The starting design was a helical minibinder of 78 residues, set against the helices of FlgC, a rod protein of the bacterial flagellar basal body.

Target sequence: MGMFGAIDAAASGLTAERLRMDVISNNIANANTTRTAEGGAYRRQIVIFEPRSGQSFAQFLSKEMDSGSGVQVSGIAKDNSPTRRVYDPNHPDADREGYVEMPNINVVSEMVDMITATRAYEANVTAVNAAKSMALKALEIGR

Starting design: MSPEQELGLHIIRILLRALQQVPREELIEAFAEHLSPDELRRFLAWAEDAREEVEDEEDRERTDELMEIIREALERQQ

In silico complex, binder last:
């Protein structure tokens, strides 16, 4: 894999980490969402990574499902952890006992995950910049 | 807008959302525990940049509060 393959690999990592940050943003935005179109409280979303047969983990992270060469599960799944019951009798969705079903989302934990994704994103930006610099130098001719 | 500036703005928006939902002290502790001093300074610079683009006084006050939280996290690392 030449210099242009390294650029492609790093750019694919940027896409994966951006998806991860978007999922985290949605979880934080919905940390108090008690009613969804699917019914009930919002459930935390998780990015799921599964390598295709014969792929490296890094290649799997960079690809969406199925370009015709094999099946790859890309995606976002819901966390099956139970929701929380929170006493808030003034809440519009409170039950007869005054309890509200709330998402089981810890905003601080989501923030820590966001920090991890940020580090990975910046590492990929650095790798892209390094590969670009090497590619430009390799293309210099007659000097 | 550069990709670096776009990333910073996105992160600050996420953090402002978290600020509305997490007690100030808990956020300071999380920042001090999980970010290096260099990372905290970079987040502070991103927040300062975001503040310059904010026209609404309430949003400016929230951004100023986030900046203070980051500064307090830096102090705890000393």
């Amino acid at each position: 894999m030449g210099m242009f393959g390294a650029i492609d690999a790093a750019a694919s990592g940027l896409t994966a980490e951006r998806l991860r940050m978007d999922v985290i943003s949605n979880n934080i935005a919905n940390a108090n969402t008690t009613r969804t179109a699917e019914g009930g409280a919002y459930r935390r979303q998780i990015v799921i990574f599964e390598p295709r047969s014969g792929q490296s983990f890094a290649q799997f992270l960079s690809k969406e499902m199925d370009s015709g060469s094999g099946v790859q599960v890309s995606g976002i799944a819901k966390d099956n952890s139970p929701t929380r019951r929170v006493y808030d009798p003034n809440h519009p969705d409170a039950d007869r006992e005054g309890y509200v079903e709330m998402p089981n989302i810890n905003v601080v934990s989501e923030m820590v995950d966001m920090i991890t994704a940020t580090r990975a994103y910046e590492a990929n930006v650095t790798a892209v910049n390094a590969a670009k610099s090497m590619a430009l130098k390799a293309l210099e001719i007659g000097r | 807008m550069s990709p670096e500036q776009e990333l910073g703005l996105h992160i600050i928006r996420i953090l402002l959302r978290a600020l509305q939902q997490v007690p100030r002290e808990e956020l300071i502790e999380a920042f001090a525990e999980h970010l290096s001093p260099d990372e905290l300074r970079r987040f502070l610079a991103w927040a300062e940049d975001a503040r310059e683009e904010v026209e609404d006084e309430e949003d400016r006050e929230r951004t100023d509060e986030l900046m203070e939280i980051i500064r307090e996290a830096l102090e705890r690392q000393q």

The binder's first helix laid L7, I11, I14 and L15 along a largely nonpolar strip formed by target M21, M111, M114, T118 and Y121. Its second helix covered target V108, M111 and V112, while E39 and R42 on the third formed salt bridges with target R119 and E122. All structures and binding effects described here were computed, not measured.

The first mutant combined R17->Y, L35->W and W46->R, and came out far behind in the prediction. R17 had hydrogen-bonded to target S25, L35 had rested on target I115, and W46 had only grazed the target. The mutant could not be placed reliably, so any crowding by the two new rings remained conjecture.

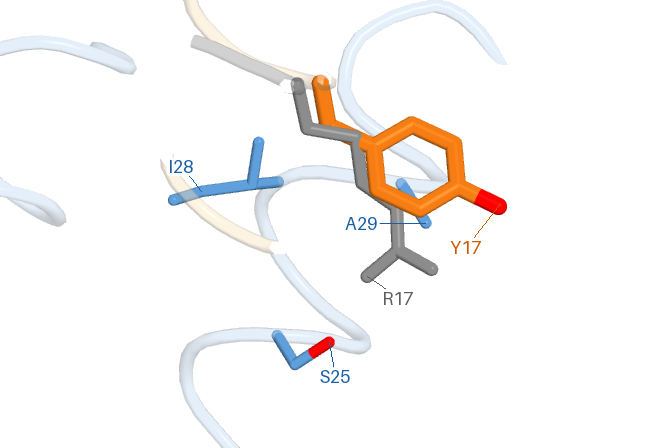
R17->Y beside target S25, I28 and A29, with the old side chain gray, the new one orange and target residues blue. Here and below, any dashes link polar atoms that lie close in one sampled model; only those that persist from model to model count as bonds in the text.

With L15->Y and R42->K, predicted binding was much weaker. L15 had nestled against target M111 and M114, a greasy site that may suit a hydroxyl-bearing ring poorly. Lysine kept the charge with which R42 had paired with target E122, but no dependable binding geometry emerged to show whether the bridge survived.

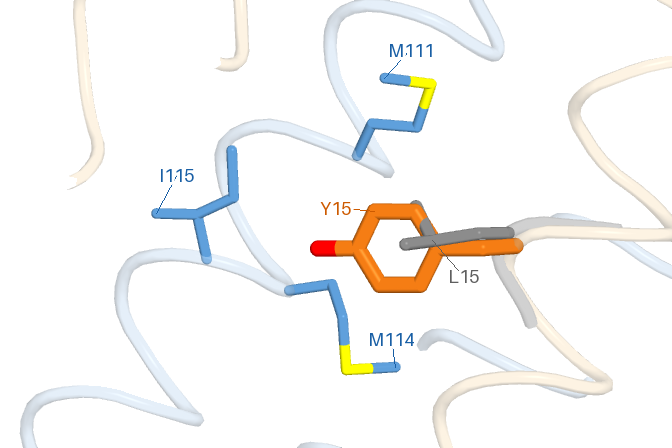
L15->Y near target M111, M114 and I115.

A mutant carrying L7->A, E26->A and F31->P ranked far lower, and its position on the target was uncertain. The alanines trimmed side chains that had touched target M21, Y121, E122 and V108. Proline removed the ring lying on target M111 and may also have disrupted the binder's second helix.

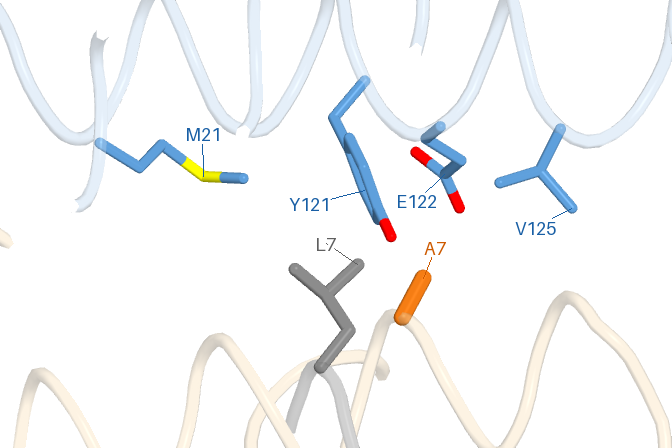
L7->A with target M21, Y121, E122 and V125.

L15->N, V22->W and R42->E together made the modelled interface deteriorate sharply. No clear docking arrangement remained, and each change offered a possible cause. Asparagine brought a polar amide to target M111 and M114, tryptophan added bulk beside target V107 and V108, and glutamate reversed the charge facing target E122.

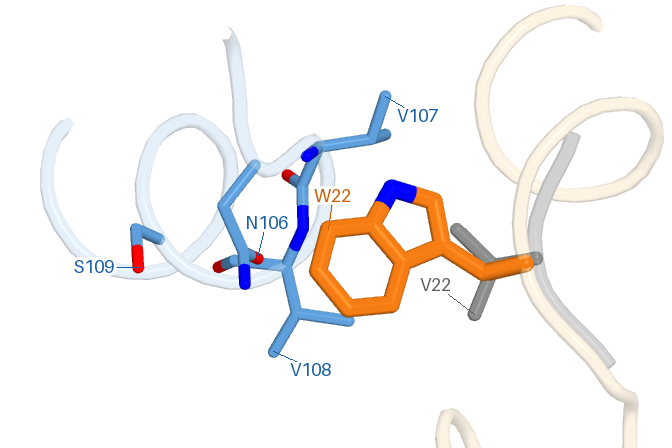
V22->W near target V107 and V108, with the mutant overlaid on the earlier design's pose.

Predicted affinity was also far lower for I11->T, E26->F and L27->W, which yielded no trustworthy complex. I11 had lain against target M114 and T118, where threonine would offer less nonpolar surface. The two aromatic replacements may have been too large for the spaces beside target V108 and M111.

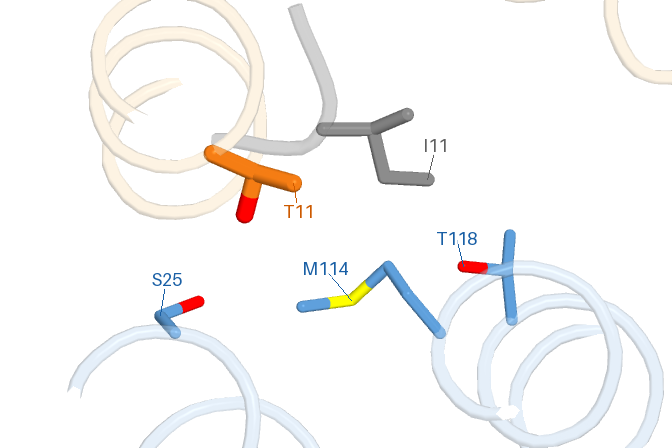
I11->T alongside target S25, M114 and T118.

The pair I14->V and E39->D came out far behind in the prediction. Each mutation shortened a side chain by one carbon, the first against target S25 and M114 and the second at the bridge to target R119. Even these conservative changes left the binding mode unresolved.

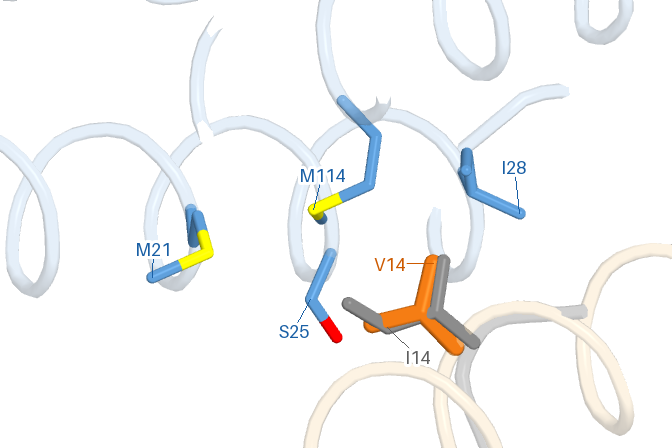
I14->V among target M21, S25, I28 and M114.

Combining L7->M, I14->G and Q21->S gave much weaker predicted binding, again without a credible placement. Methionine kept position 7 nonpolar, but glycine removed the side chain touching target S25 and M114 and could have loosened the helix. Serine was probably too short to copy the hydrogen bond from Q21 to the backbone of target I28.

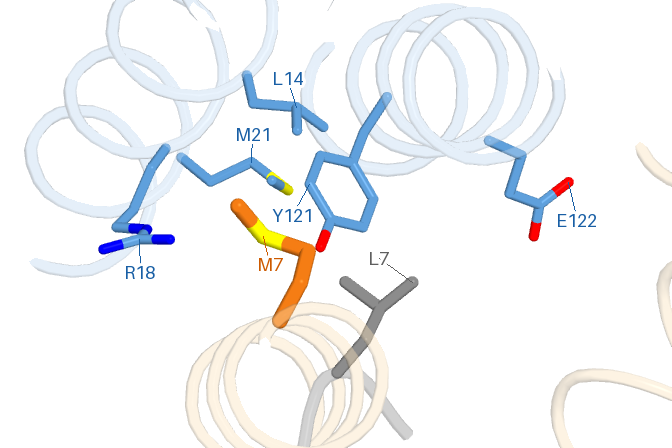
L7->M with target R18, M21, Y121 and E122.

The mutant with L7->F, I11->V and E39->D ranked lower, although it still docked. F7 exchanged contact with target E122 for T118, and V11 exchanged target T118 for M21. D39 kept the bridge to target R119 but sat near the like charge of target E122. Since this complex accommodated aspartate, I14->V became the likelier cause of the earlier pair's large loss.

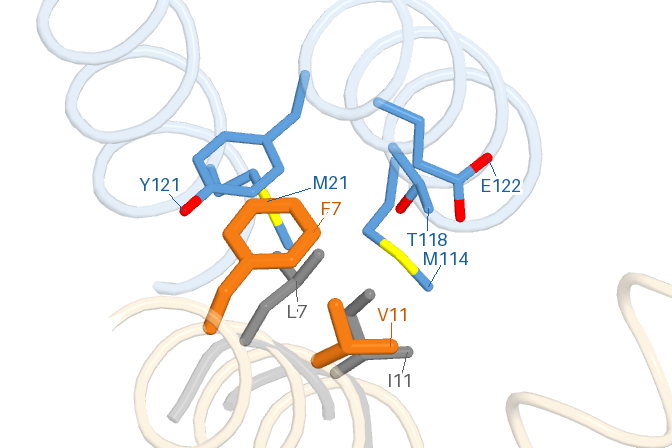
L7->F and I11->V against target M21, M114, T118, Y121 and E122.

After A18->K and F31->W, the modelled interface deteriorated greatly and the binder had no well-defined seat. A18 had only brushed target I28, V107 and M111, so lysine introduced a long, charged side chain into nonpolar surroundings. Tryptophan enlarged a ring already touching target M111. Either could have forced the partners apart.

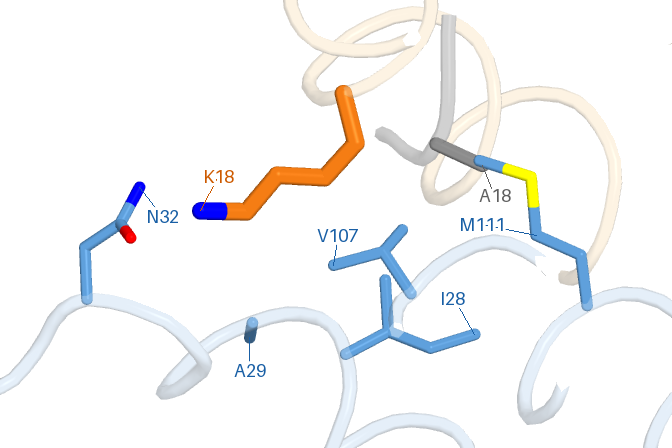
A18->K near target I28, V107 and M111.

L7->F, Q21->N and H34->Y produced far lower predicted affinity, with no reliable structure of the complex. F7 had already appeared in a docked mutant, which pointed tentatively to the other changes. The shorter N21 might have missed the backbone of target I28, while Y34 altered a residue adjoining target V112 and R119.

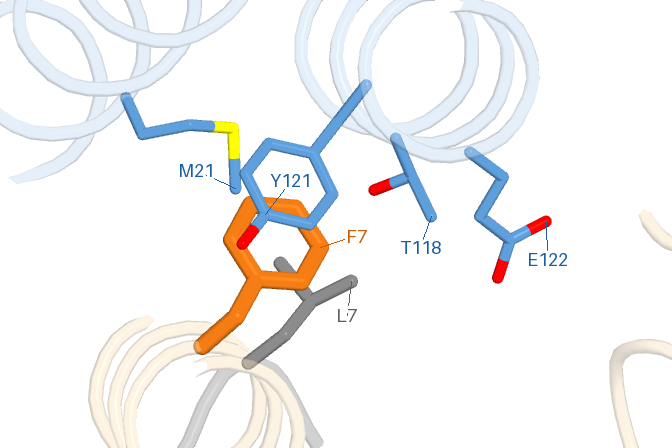
L7->F beside target M21, T118, Y121 and E122.

The mutant bearing I14->A and Q21->K ranked much lower and could not be positioned with any certainty. Alanine cut back the contact with target S25 and M114, and lysine replaced the neutral amide beside target I28 and V107 with a charge. Every shortening of I14 had accompanied a large loss, though never as a lone mutation.

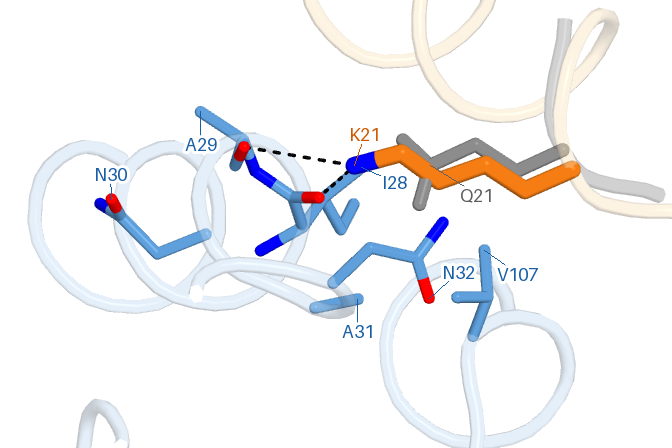
Q21->K near target I28, A29, N32 and V107.

With H34->Y and L35->A, predicted binding was much stronger. Y34 kept the contact with target V112 and the backbone hydrogen bond to target R119, and A35 still touched target I115. Elsewhere, binder F43 reached target I115 and W46 reached target T118, while R17 lost target I28. The smaller residue at 35 may have let the third helix settle closer, but the two mutations could not be credited separately. Both were carried forward, and this mutant replaced the start as the working design.

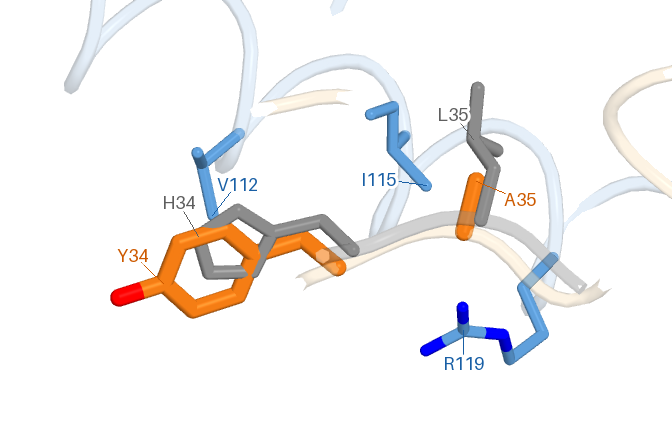
H34->Y and L35->A with target V112, I115 and R119.

Adding R17->H, V22->I and F31->L improved the modelled interface. H17 preserved the hydrogen bond to target S25 and lay against target S25, I28 and A29, suggesting that a compact polar ring suited this spot. I22 kept target V107 but lost V108, and L31 stayed on target M111. Binder E6 gained contacts with target R18 and Y121, while I11, L15 and Q21 each lost one. All three mutations joined the working design, their individual shares unknown.

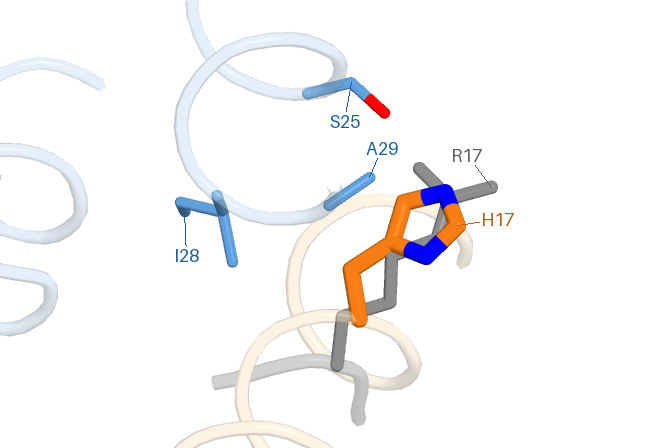
R17->H against target S25, I28 and A29.

Against this new working design, E4->R with L7->F came out behind in the prediction. R4 turned a like-charge approach to target E122 into a salt bridge. However, F7 lost the leucine's contact with that same residue, and binder E6 lost its hydrogen bond to target Y121. The ring may have shifted the start of the helix enough to offset the better charge pairing.

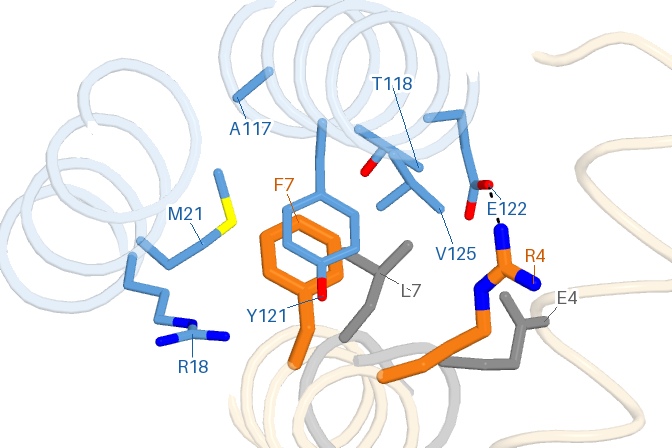
L7->F and E4->R near target R18, M21, T118, Y121 and E122.

Pairing L7->F with E39->D likewise gave lower predicted affinity than the working design. D39 held the bridge to target R119, but F7 again missed target E122, and the bond from binder E6 to target Y121 again disappeared. That repetition implicated phenylalanine, although it was never tested alone.

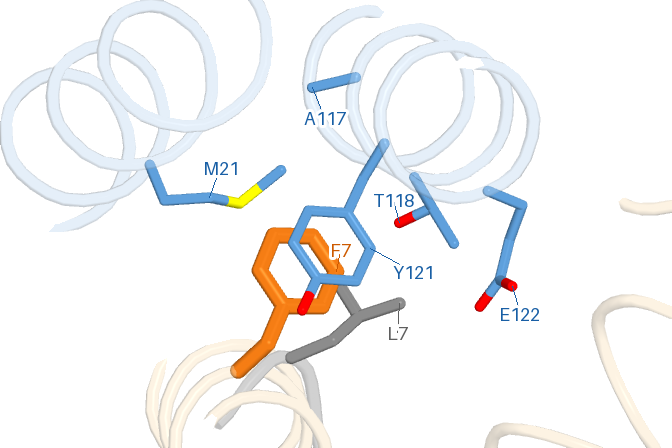
L7->F with target M21, T118, Y121 and E122.

A mutant with R13->E, H17->N and A18->V ranked lower. E13 gave up the salt bridge to target D22, as expected when an acid replaces a base, and N17 lost the hydrogen bond to target S25 and most of the ring's contact. V18 reached target I28 and V107 as well as M111, but the extra nonpolar contact apparently did not compensate.

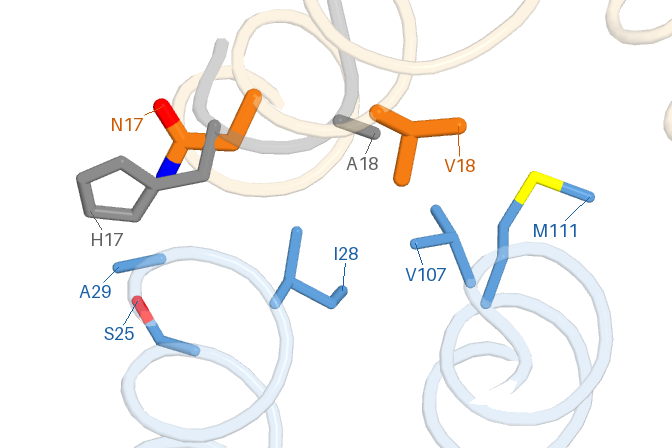
A18->V and H17->N among target S25, I28, A29, V107 and M111.

Predicted binding was weaker with Q21->E, E39->D and R42->E. E21 still bonded to target N32 but lost the bonds to the backbone of target I28 and A29, consistent with a carboxylate having no hydrogen to donate. D39 remained paired with target R119, whereas E42 replaced the bridge to target E122 with an encounter between like charges.

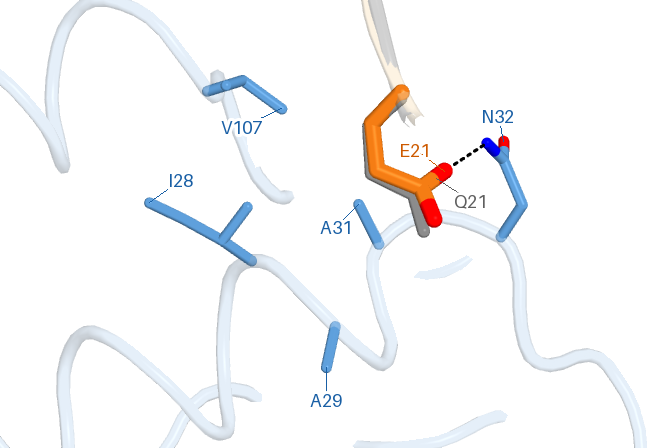
Q21->E beside target I28, A29 and N32.

The combination of E6->Y, I11->S and R42->S came out far behind in the prediction, with no convincing bound arrangement. It removed the charges that had paired with target R18 and E122 and put a small polar residue against target M114. Any of these losses could have contributed.

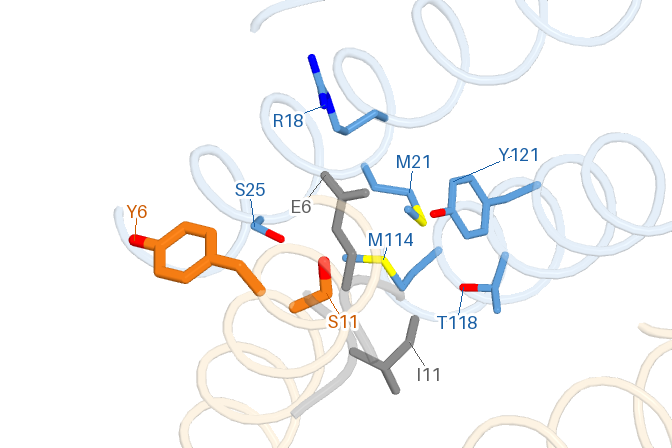
I11->S and E6->Y near target R18, M21, M114 and Y121.

The best design overall therefore carried R17->H, V22->I, F31->L, H34->Y and L35->A. It ranked far higher than the start, and its interface was predicted with confidence.

Final design: MSPEQELGLHIIRILLHALQQIPREELIEALAEYASPDELRRFLAWAEDAREEVEDEEDRERTDELMEIIREALERQQ

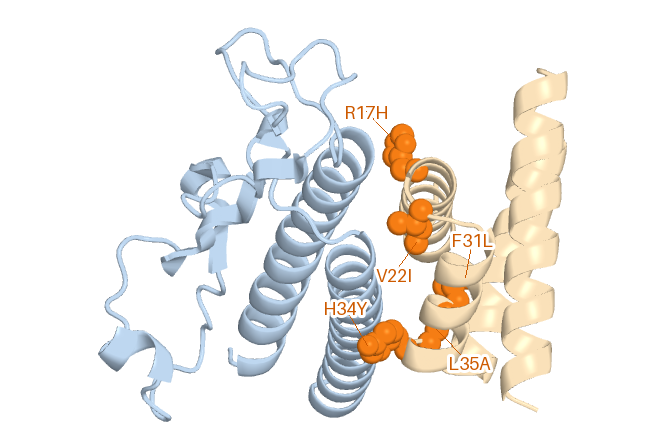
The whole final complex, with the target pale blue, the binder pale orange and side chains that differ from the start shown as orange spheres.

Because mutations always came in groups, the preferences of single positions remain inferences. The predictions favored an aliphatic face on the binder's first helix, with L7, I11, I14 and L15 covering target M21, M114, T118 and Y121. Beside it, they favored small A18 and moderately sized L27 and L31 around target M111, I22 on target V107, and Y34 over target V112 together with a small residue at 35.

Around that core, the predictions favored matched polar partners: a compact hydrogen-bonding ring at 17 for target S25, and glutamine at 21 to donate bonds to the backbone of target I28 and A29. Acidic E6 and E39 suited target R18 and R119, and basic R13 and R42 suited target D22 and E122. They disfavored combinations that shortened I11 or I14, put phenylalanine at 7, brought bulky rings or polar groups to positions 15, 18, 27 or 31 beside the target's methionines, replaced Q21, or reversed the charge of an existing salt bridge.